The target was a PD(D/E)XK endonuclease domain-containing protein from Rhodobacterales, or possibly one domain of it, with the sequence: MPHQMSLALGLAAPEPSAFPLDRGPASLMEYPHLHADTICTHAKELGLAAELLVDSTLARLGIRYASFGEHSAYDRVIWTADRCLRMQIKARHRATGPAYVFDIKKGYQRGPTGTKPYQPGEFDILALVALPENAVRFTAEWRPSHKISLCEIPRLRARPAETLIEALEHLGLCDPLIPSQA

The starting design was a 65-residue minibinder with the sequence: SNPNNPDFGSMNGEELLTTLREQAAILTKRRMTDLLAIAREAFAGEPNEAEMNAAIDRVEEELKQ

Backbone model:
């Protein structure tokens, strides 16, 4: 295996690099300042990043979670004080004007089957991720579209439990995860 | 392999049985009942449904004790 990195600048016909990059990790180094085609090409990696941010948020709040992987339309099961809830995670990588806008559909726009609407009861709670902002909004409201306004981002970062508590209250759960309501 | 955050989607029936038993030692009966129902739903219609239901059925019966 060649040991030299292939350089586009300043080197005539360089030897293939021995630097073992099995994917082109440099193509994500400028995140979030990426071309839309690059985001689309790396949708799985960026989807994992959003899931890890939600996992980190849940863990910091003392909330256990699990995954059923490809067997479910949702991404996580979370444990509340009373019940286990099905959670779907949706991420956006760029704002549209003053907000990140989330269309709540199954599948990918460019996937083999396109996108399909969710049916009622396929999940209990949403985690909406504005990934460039490292911000998560939880909601149990059933809508085809949601948003995170740019002006609410600082509050989402500073108080990560707030929208989760609101979502649990919307679901009628009487025993919130966080004792501050006791 | 973190028992607090299991990845059920990657498991076979033997792994599911072991992991559900570990969860039953940690979770309340109500939350465990929820988890078993969610698992049945997740594997419904999958090629391995019968294998997975066998594990779920065993744990469900154990919870009645």
């Amino acid at each position: 295996m060649p040991h030299q990195m292939s350089l586009a600048l300043g080197l005539a016909a360089p030897e293939p690099s021995a630097f073992p990059l099995d994917r082109g990790p440099a193509s994500l180094m400028e995140y979030p300042h990426l071309h839309a085609d690059t985001i689309c090409t790396h949708a799985k990696e960026l989807g994992l990043a959003a899931e890890l941010l939600v996992d980190s948020t849940l863990a910091r709040l003392g909330i256990r979670y699990a995954s059923f992987g490809e067997h479910s339309a949702y991404d996580r099961v979370i444990w509340t004080a009373d019940r286990c809830l099905r959670m779907q995670i949706k991420a956006r990588h760029r704002a549209t004007g003053p907000a990140y806008v989330f269309d709540i559909k199954k599948g990918y726009q460019r996937g083999p089957t396109g996108t399909k609407p969710y049916q009622p009861g396929e999940f209990d709670i949403l985690a909406l991720v504005a990934l460039p902002e490292n911000a998560v909004r939880f909601t149990a409201e059933w809508r085809p579209s949601h948003k995170i306004s740019l002006c609410e981002i600082p509050r989402l970062r500073a108080r990560p439990a707030e929208t989760l508590i609101e979502a649990l209250e919307h679901l009628g759960l009487c025993d919130p995860l966080i004792p501050s309501q006791a | 392999s973190n028992p607090n955050n299991p990845d059920f989607g990657s498991m076979n029936g033997e792994e599911l049985l072991t992991t559900l038993r570990e969860q039953a030692a940690i979770l309340t009966k109500r939350r465990m009942t929820d988890l078993l129902a969610i698992a049945r739903e997740a594997f419904a219609g999958e090629p391995n449904e019968a294998e997975m239901n066998a594990a779920i059925d065993r744990v469900e019966e154990e919870l009645k004790q």

The site comprised the target strands bearing Tyr65 to Ser67, Val77, Trp79 and Cys84 to Arg86, together with adjoining loops. A short binder strand paired with the target at Ser67, while the binder's second helix lay across Phe68, Trp79 and Arg83. Below, residues numbered under 60 belong to the binder and the rest to the target. All structures and binding effects were computed, and none was measured.

The binder with leucine 27 to isoleucine and phenylalanine 43 to leucine was expected to bind far less avidly than the starting design. Leu27 had rested on the target's Trp79, and Phe43 on Phe68 and His71. The variant could not be placed reliably on the target, so its contacts offered no explanation, and both mutations were discarded.

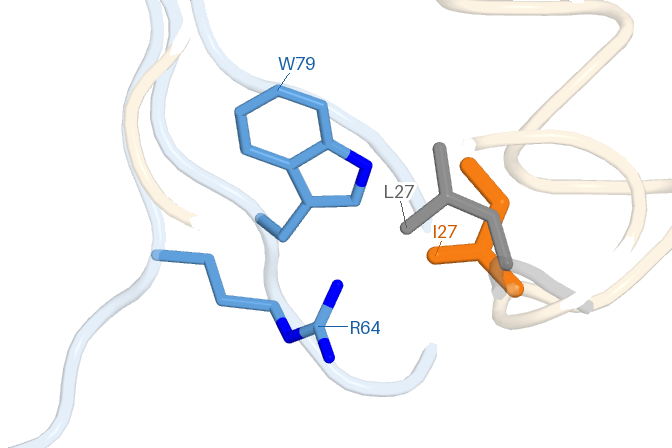
Leucine 27 to isoleucine beside the target's Arg64 and Trp79, with the old side chain in gray, the new one in orange and target residues in blue. Throughout, dashed lines are the polar contacts of just the one model drawn; the text follows the consensus of the predictions, so the two can differ.

With arginine 31 to glutamine, predicted affinity improved over the starting design. Arg31, in the second helix, had lain against the target's Trp79 and Ala81 to Cys84 and hydrogen-bonded to the Thr80 backbone. Gln31 touched only Trp79, Asp82 and Arg83, although Leu35 gained contact with Cys84. The benefit may have come from removing a positive charge beside Arg83. This variant became the best design so far.

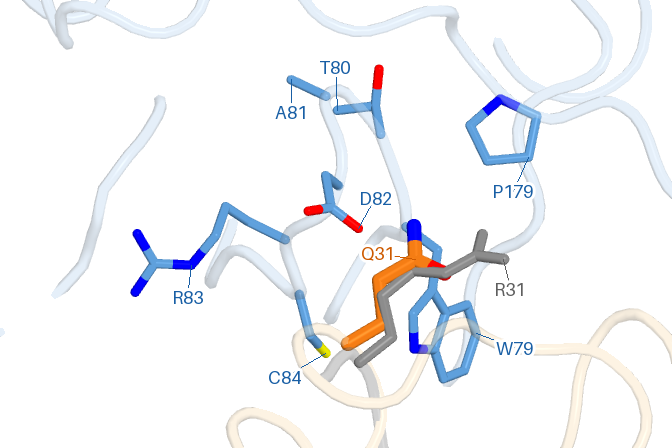
Arginine 31 to glutamine, with the target's Trp79 to Cys84.

The binder was next changed by asparagine 5 to glutamine and isoleucine 38 to phenylalanine, and what followed was a large predicted impairment. In the strand, Gln5 stayed against the target's Tyr65 and added a hydrogen bond to it. Ile38 had nestled among Phe68, Tyr74, Val77, Cys84 and Arg86; Phe38 reached Leu85 but exchanged packing on Tyr74 for a backbone hydrogen bond, while Leu35 lost Cys84. The ring may have been too bulky, but it was not tested alone. Neither mutation was kept.

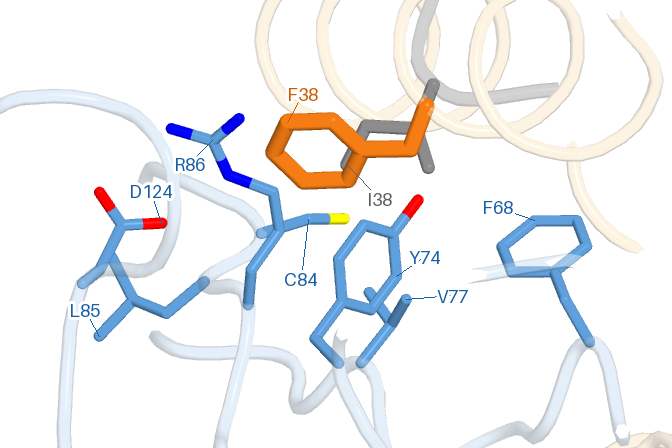
Isoleucine 38 to phenylalanine, with target residues including Phe68, Tyr74, Val77 and Arg86.

Set against the best design so far, glutamine 23 to leucine with leucine 27 to asparagine was computed to bind better. Gln23, in the first helix, had hydrogen-bonded to the target's Arg64, and Leu27, in the following loop, had covered Trp79. The positions now traded roles: Leu23 packed on Trp79, and Asn27 hydrogen-bonded to Arg64 and Trp79. Giving the indole both a nonpolar neighbor and a polar partner plausibly helped, and the pair was carried forward.

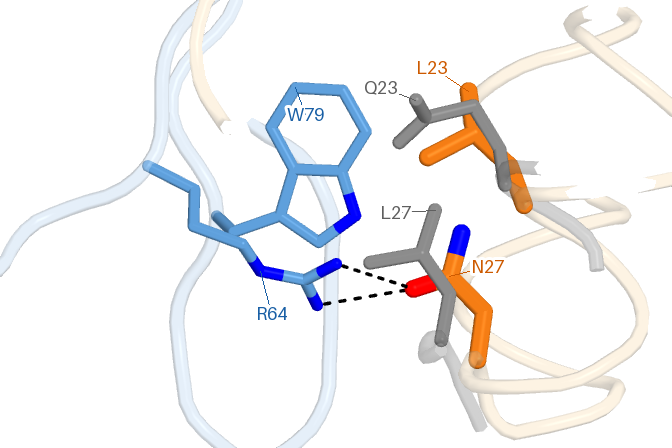
Glutamine 23 to leucine and leucine 27 to asparagine, with the target's Arg64 and Trp79.

A variant combining phenylalanine 8 to valine, leucine 23 to methionine and isoleucine 38 to valine was predicted to bind far less avidly than the best design so far. The original side chains had covered the target's Ala66 and Phe68, Trp79, and the patch around Val77, respectively. No dependable binding arrangement emerged, leaving it only a conjecture that the smaller valines covered too little. The variant was dropped.

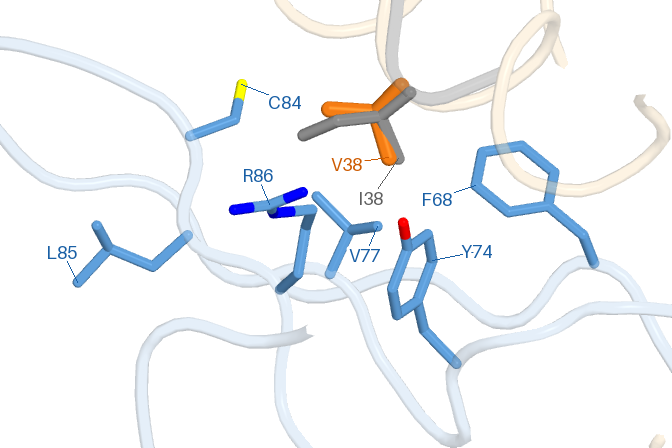
Isoleucine 38 to valine, with target residues including Phe68, Val77 and Arg86.

For leucine 35 to phenylalanine, modelled affinity diminished. Leu35, in the second helix, had packed on the target's Val77 and Trp79, and Phe35 additionally reached Ala66, Phe68 and Cys84. However, Asn5 lost its hydrogen bond to the Tyr65 backbone, Asp7 lost its bond to Ser67, and Gln31 left Arg83. The larger ring may have shifted its surroundings, so leucine was retained.

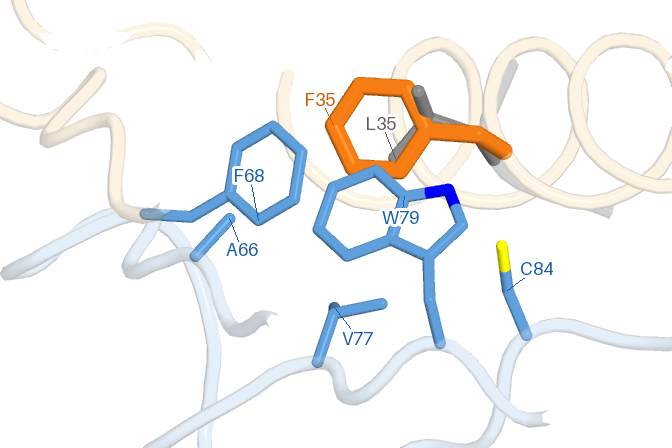
Leucine 35 to phenylalanine, with the target's Ala66, Phe68, Val77, Trp79 and Cys84.

Introducing leucine 35 to isoleucine, isoleucine 38 to valine and glutamate 46 to glycine brought a severe impairment of predicted binding. Ile35 gave up the target's Val77 for Cys84, Val38 no longer reached Cys84 or Leu85, and Gly46 only grazed His71, against which the loop glutamate had rested. Looser nonpolar packing was a reasonable explanation, though no single mutation could be blamed. None was adopted.

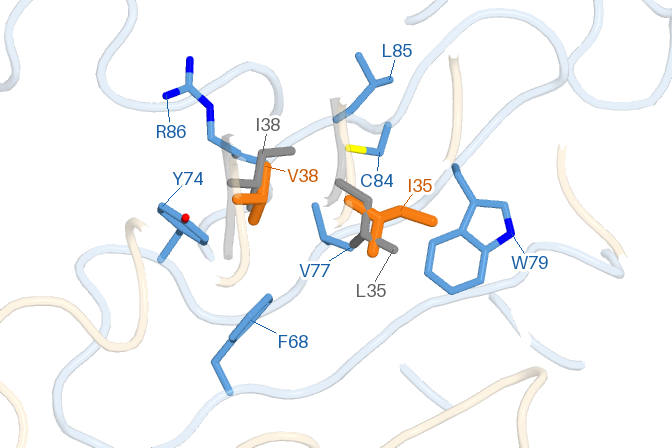
Leucine 35 to isoleucine and isoleucine 38 to valine, with target residues including Val77, Trp79, Cys84 and Leu85.

Compared with the best design so far, alanine 39 to asparagine was computed to be about equivalent. Ala39 had only brushed the target's Phe68, and Asn39 was similarly distant from Phe68 and Tyr74. This helix position appeared peripheral enough to tolerate a polar group without profiting from it, and alanine stayed.

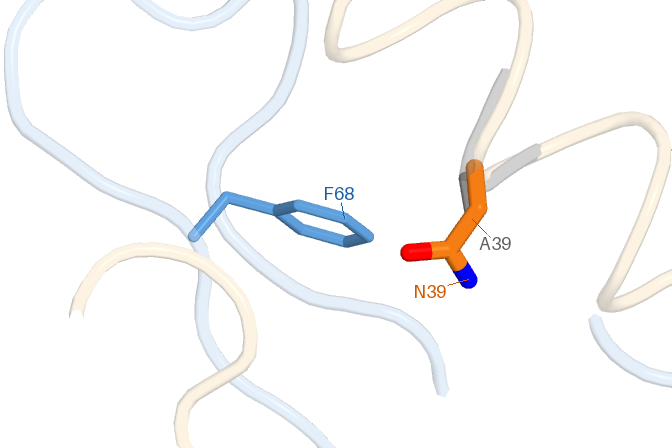
Alanine 39 to asparagine, with the target's Phe68.

The binder with aspartate 34 to glutamate was expected to bind less avidly than the best design so far. Both acids, projecting from the second helix, formed a salt bridge with the target's Arg83 and a hydrogen bond to the Cys84 backbone, but Glu34 no longer packed on Cys84. The shorter, less flexible aspartate probably fitted more closely, and it was retained.

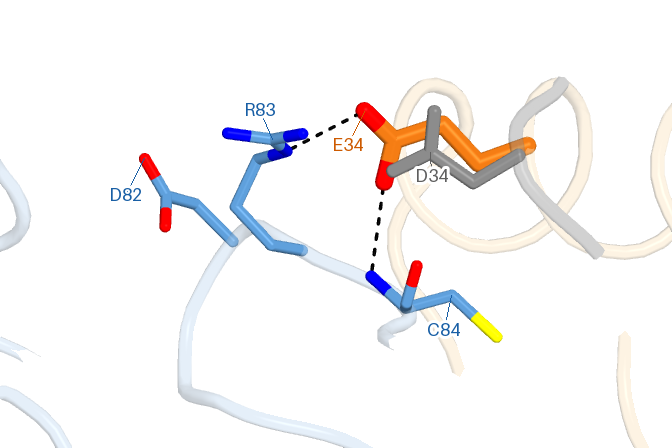
Aspartate 34 to glutamate, with the target's Asp82, Arg83 and Cys84.

With proline 3 to leucine, proline 6 to isoleucine and glycine 9 to serine, predicted affinity rose. Pro3 had by then no persistent contact, whereas Leu3 hydrogen-bonded through its backbone to the target's Arg64. Ile6 preserved the proline's contacts with Ala66 and Ser67 and added backbone pairing with Tyr65. Ser9 packed on Phe68, which glycine had scarcely reached. Asn4 also paired with Tyr65, while Asn5 lost its bond there. Since proline lacks a backbone amide hydrogen, its replacement may have allowed fuller strand pairing, though the contributions were not separated. All three mutations were carried forward.

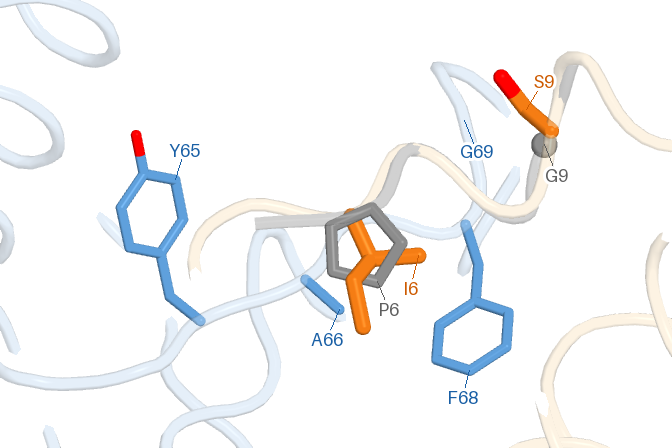
Proline 6 to isoleucine and glycine 9 to serine, with the target's Tyr65, Ala66, Phe68 and Gly69.

The binder was then changed by arginine 30 to histidine and glutamate 41 to histidine, with little net effect on modelled binding. His30 still lay against the target's Asp82 and Arg83, but relieved the arginine's like-charge approach to Arg83 and hydrogen-bonded to Asp82. Further along the helix, His41 forfeited the glutamate's salt bridge with Arg86. A gain and a loss may have cancelled, and the pair was not kept.

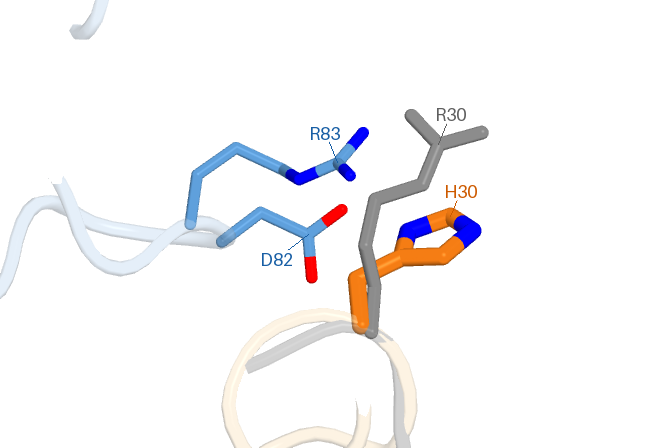
Arginine 30 to histidine, with the target's Asp82 and Arg83.

Against the best design so far, phenylalanine 8 to leucine, isoleucine 26 to leucine and alanine 42 to phenylalanine together were computed to bind far worse. Leu8 lost the target's Ala66, and its backbone pairing moved from Ser67 to Phe68; that of Asn4 moved from Tyr65 to Ser67. Leu26 lost an already faint contact with Arg64, and Phe42 extended from Phe68 to Ser72. The strand seemed to have slipped out of register, perhaps through altered packing around Phe68. The variant was set aside.

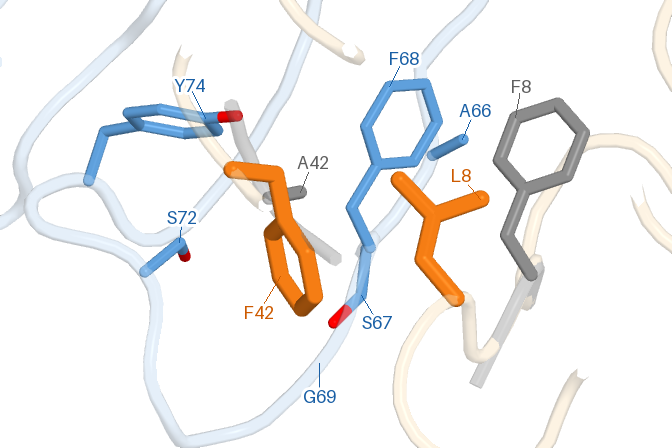
Phenylalanine 8 to leucine and alanine 42 to phenylalanine, with target residues including Ala66, Ser67, Phe68 and Ser72.

The binder with isoleucine 26 to threonine was expected to bind about as avidly as the best design so far. Either side chain, at the end of the first helix, made only glancing contact with the target's Arg64, which probably explained the indifference to polarity. Isoleucine remained.

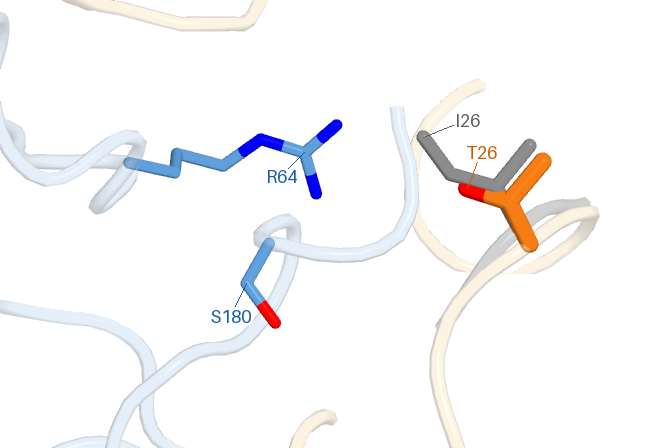
Isoleucine 26 to threonine, with the target's Arg64 and Ser180.

For leucine 3 to isoleucine, predicted affinity fell. Both loop residues made the same backbone hydrogen bond to the target's Arg64, although the distant Ile38 lost its backbone bond to Tyr74. The local contacts did not explain the decline, and leucine was kept.

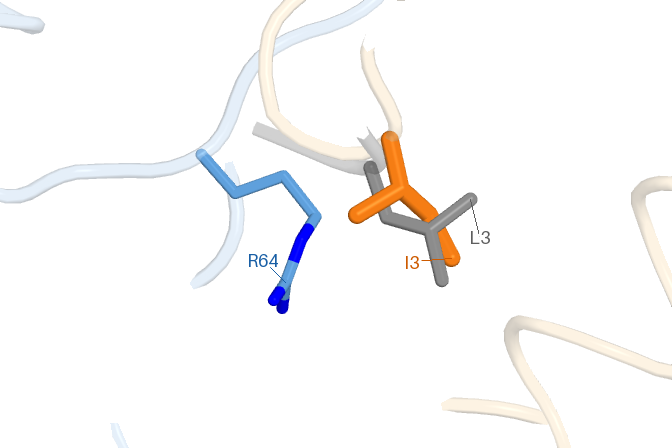
Leucine 3 to isoleucine, with the target's Arg64.

Changing leucine 3 to aspartate, glutamine 31 to glutamate and glutamate 46 to glutamine impaired predicted binding. Asp3 lost hold of the target's Arg64, while Gln46 remained marginal to His71. Gln31 had by then hydrogen-bonded to the backbones of Thr80 and Ala81; Glu31 lost those bonds and placed a negative charge near Asp82. Repulsion and the loss of an amide donor may have contributed, but this mutation was not isolated. The variant was not adopted.

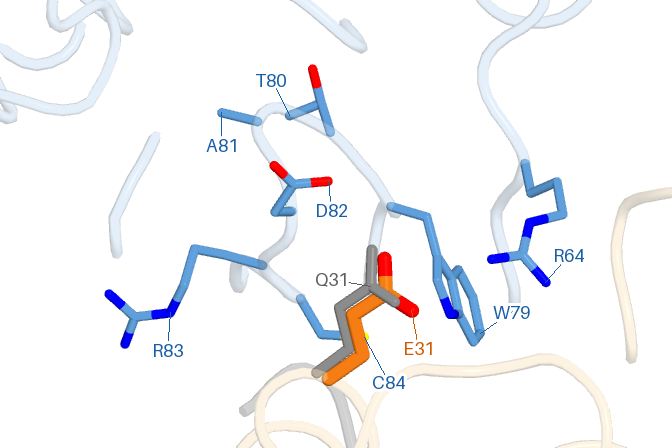
Glutamine 31 to glutamate, with target residues including Thr80, Ala81, Asp82 and Arg83.

The best design overall carried Leu3, Ile6, Ser9, Leu23, Asn27 and Gln31. It was predicted to bind far better than the starting design, through a confidently modelled interface, and had the sequence: SNLNNIDFSSMNGEELLTTLRELAAINTKRQMTDLLAIAREAFAGEPNEAEMNAAIDRVEEELKQ

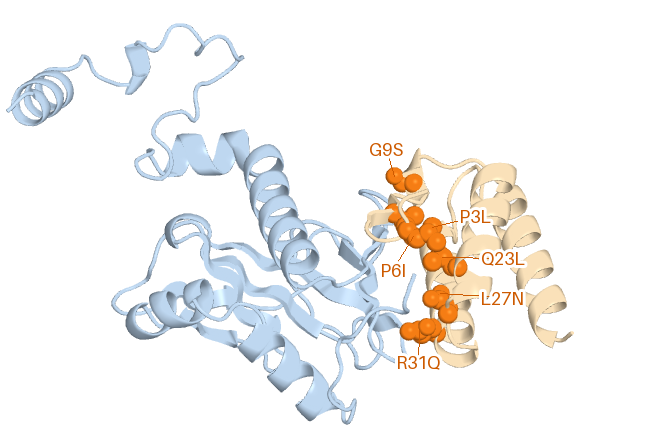
The final complex, with the target in pale blue, the binder in pale orange and side chains that differ from the start as orange spheres.

Taken together, the predictions favored a binder that paired its backbone with the target's Tyr65 and Ser67, without prolines at positions 3 and 6, and laid Phe8 over Ala66 and Phe68. Leu35 and Ile38 suited the nonpolar surface spanning Phe68, Val77 and Trp79, supported by Ala42 and Phe43, while Leu23 and Asn27 jointly met Trp79. The loop bearing Asp82 and Arg83 favored a neutral amide at position 31 and the short acid Asp34, and Glu41 supplied a partner for Arg86. Positions 26 and 39 tolerated polar replacements. The predictions argued against a bulky ring at 35, a longer acid at 34, isoleucine at 3 and arginine at 31 and, less certainly because other mutations accompanied them, against glutamate at 31, shrinking Phe8 or resizing Ile38.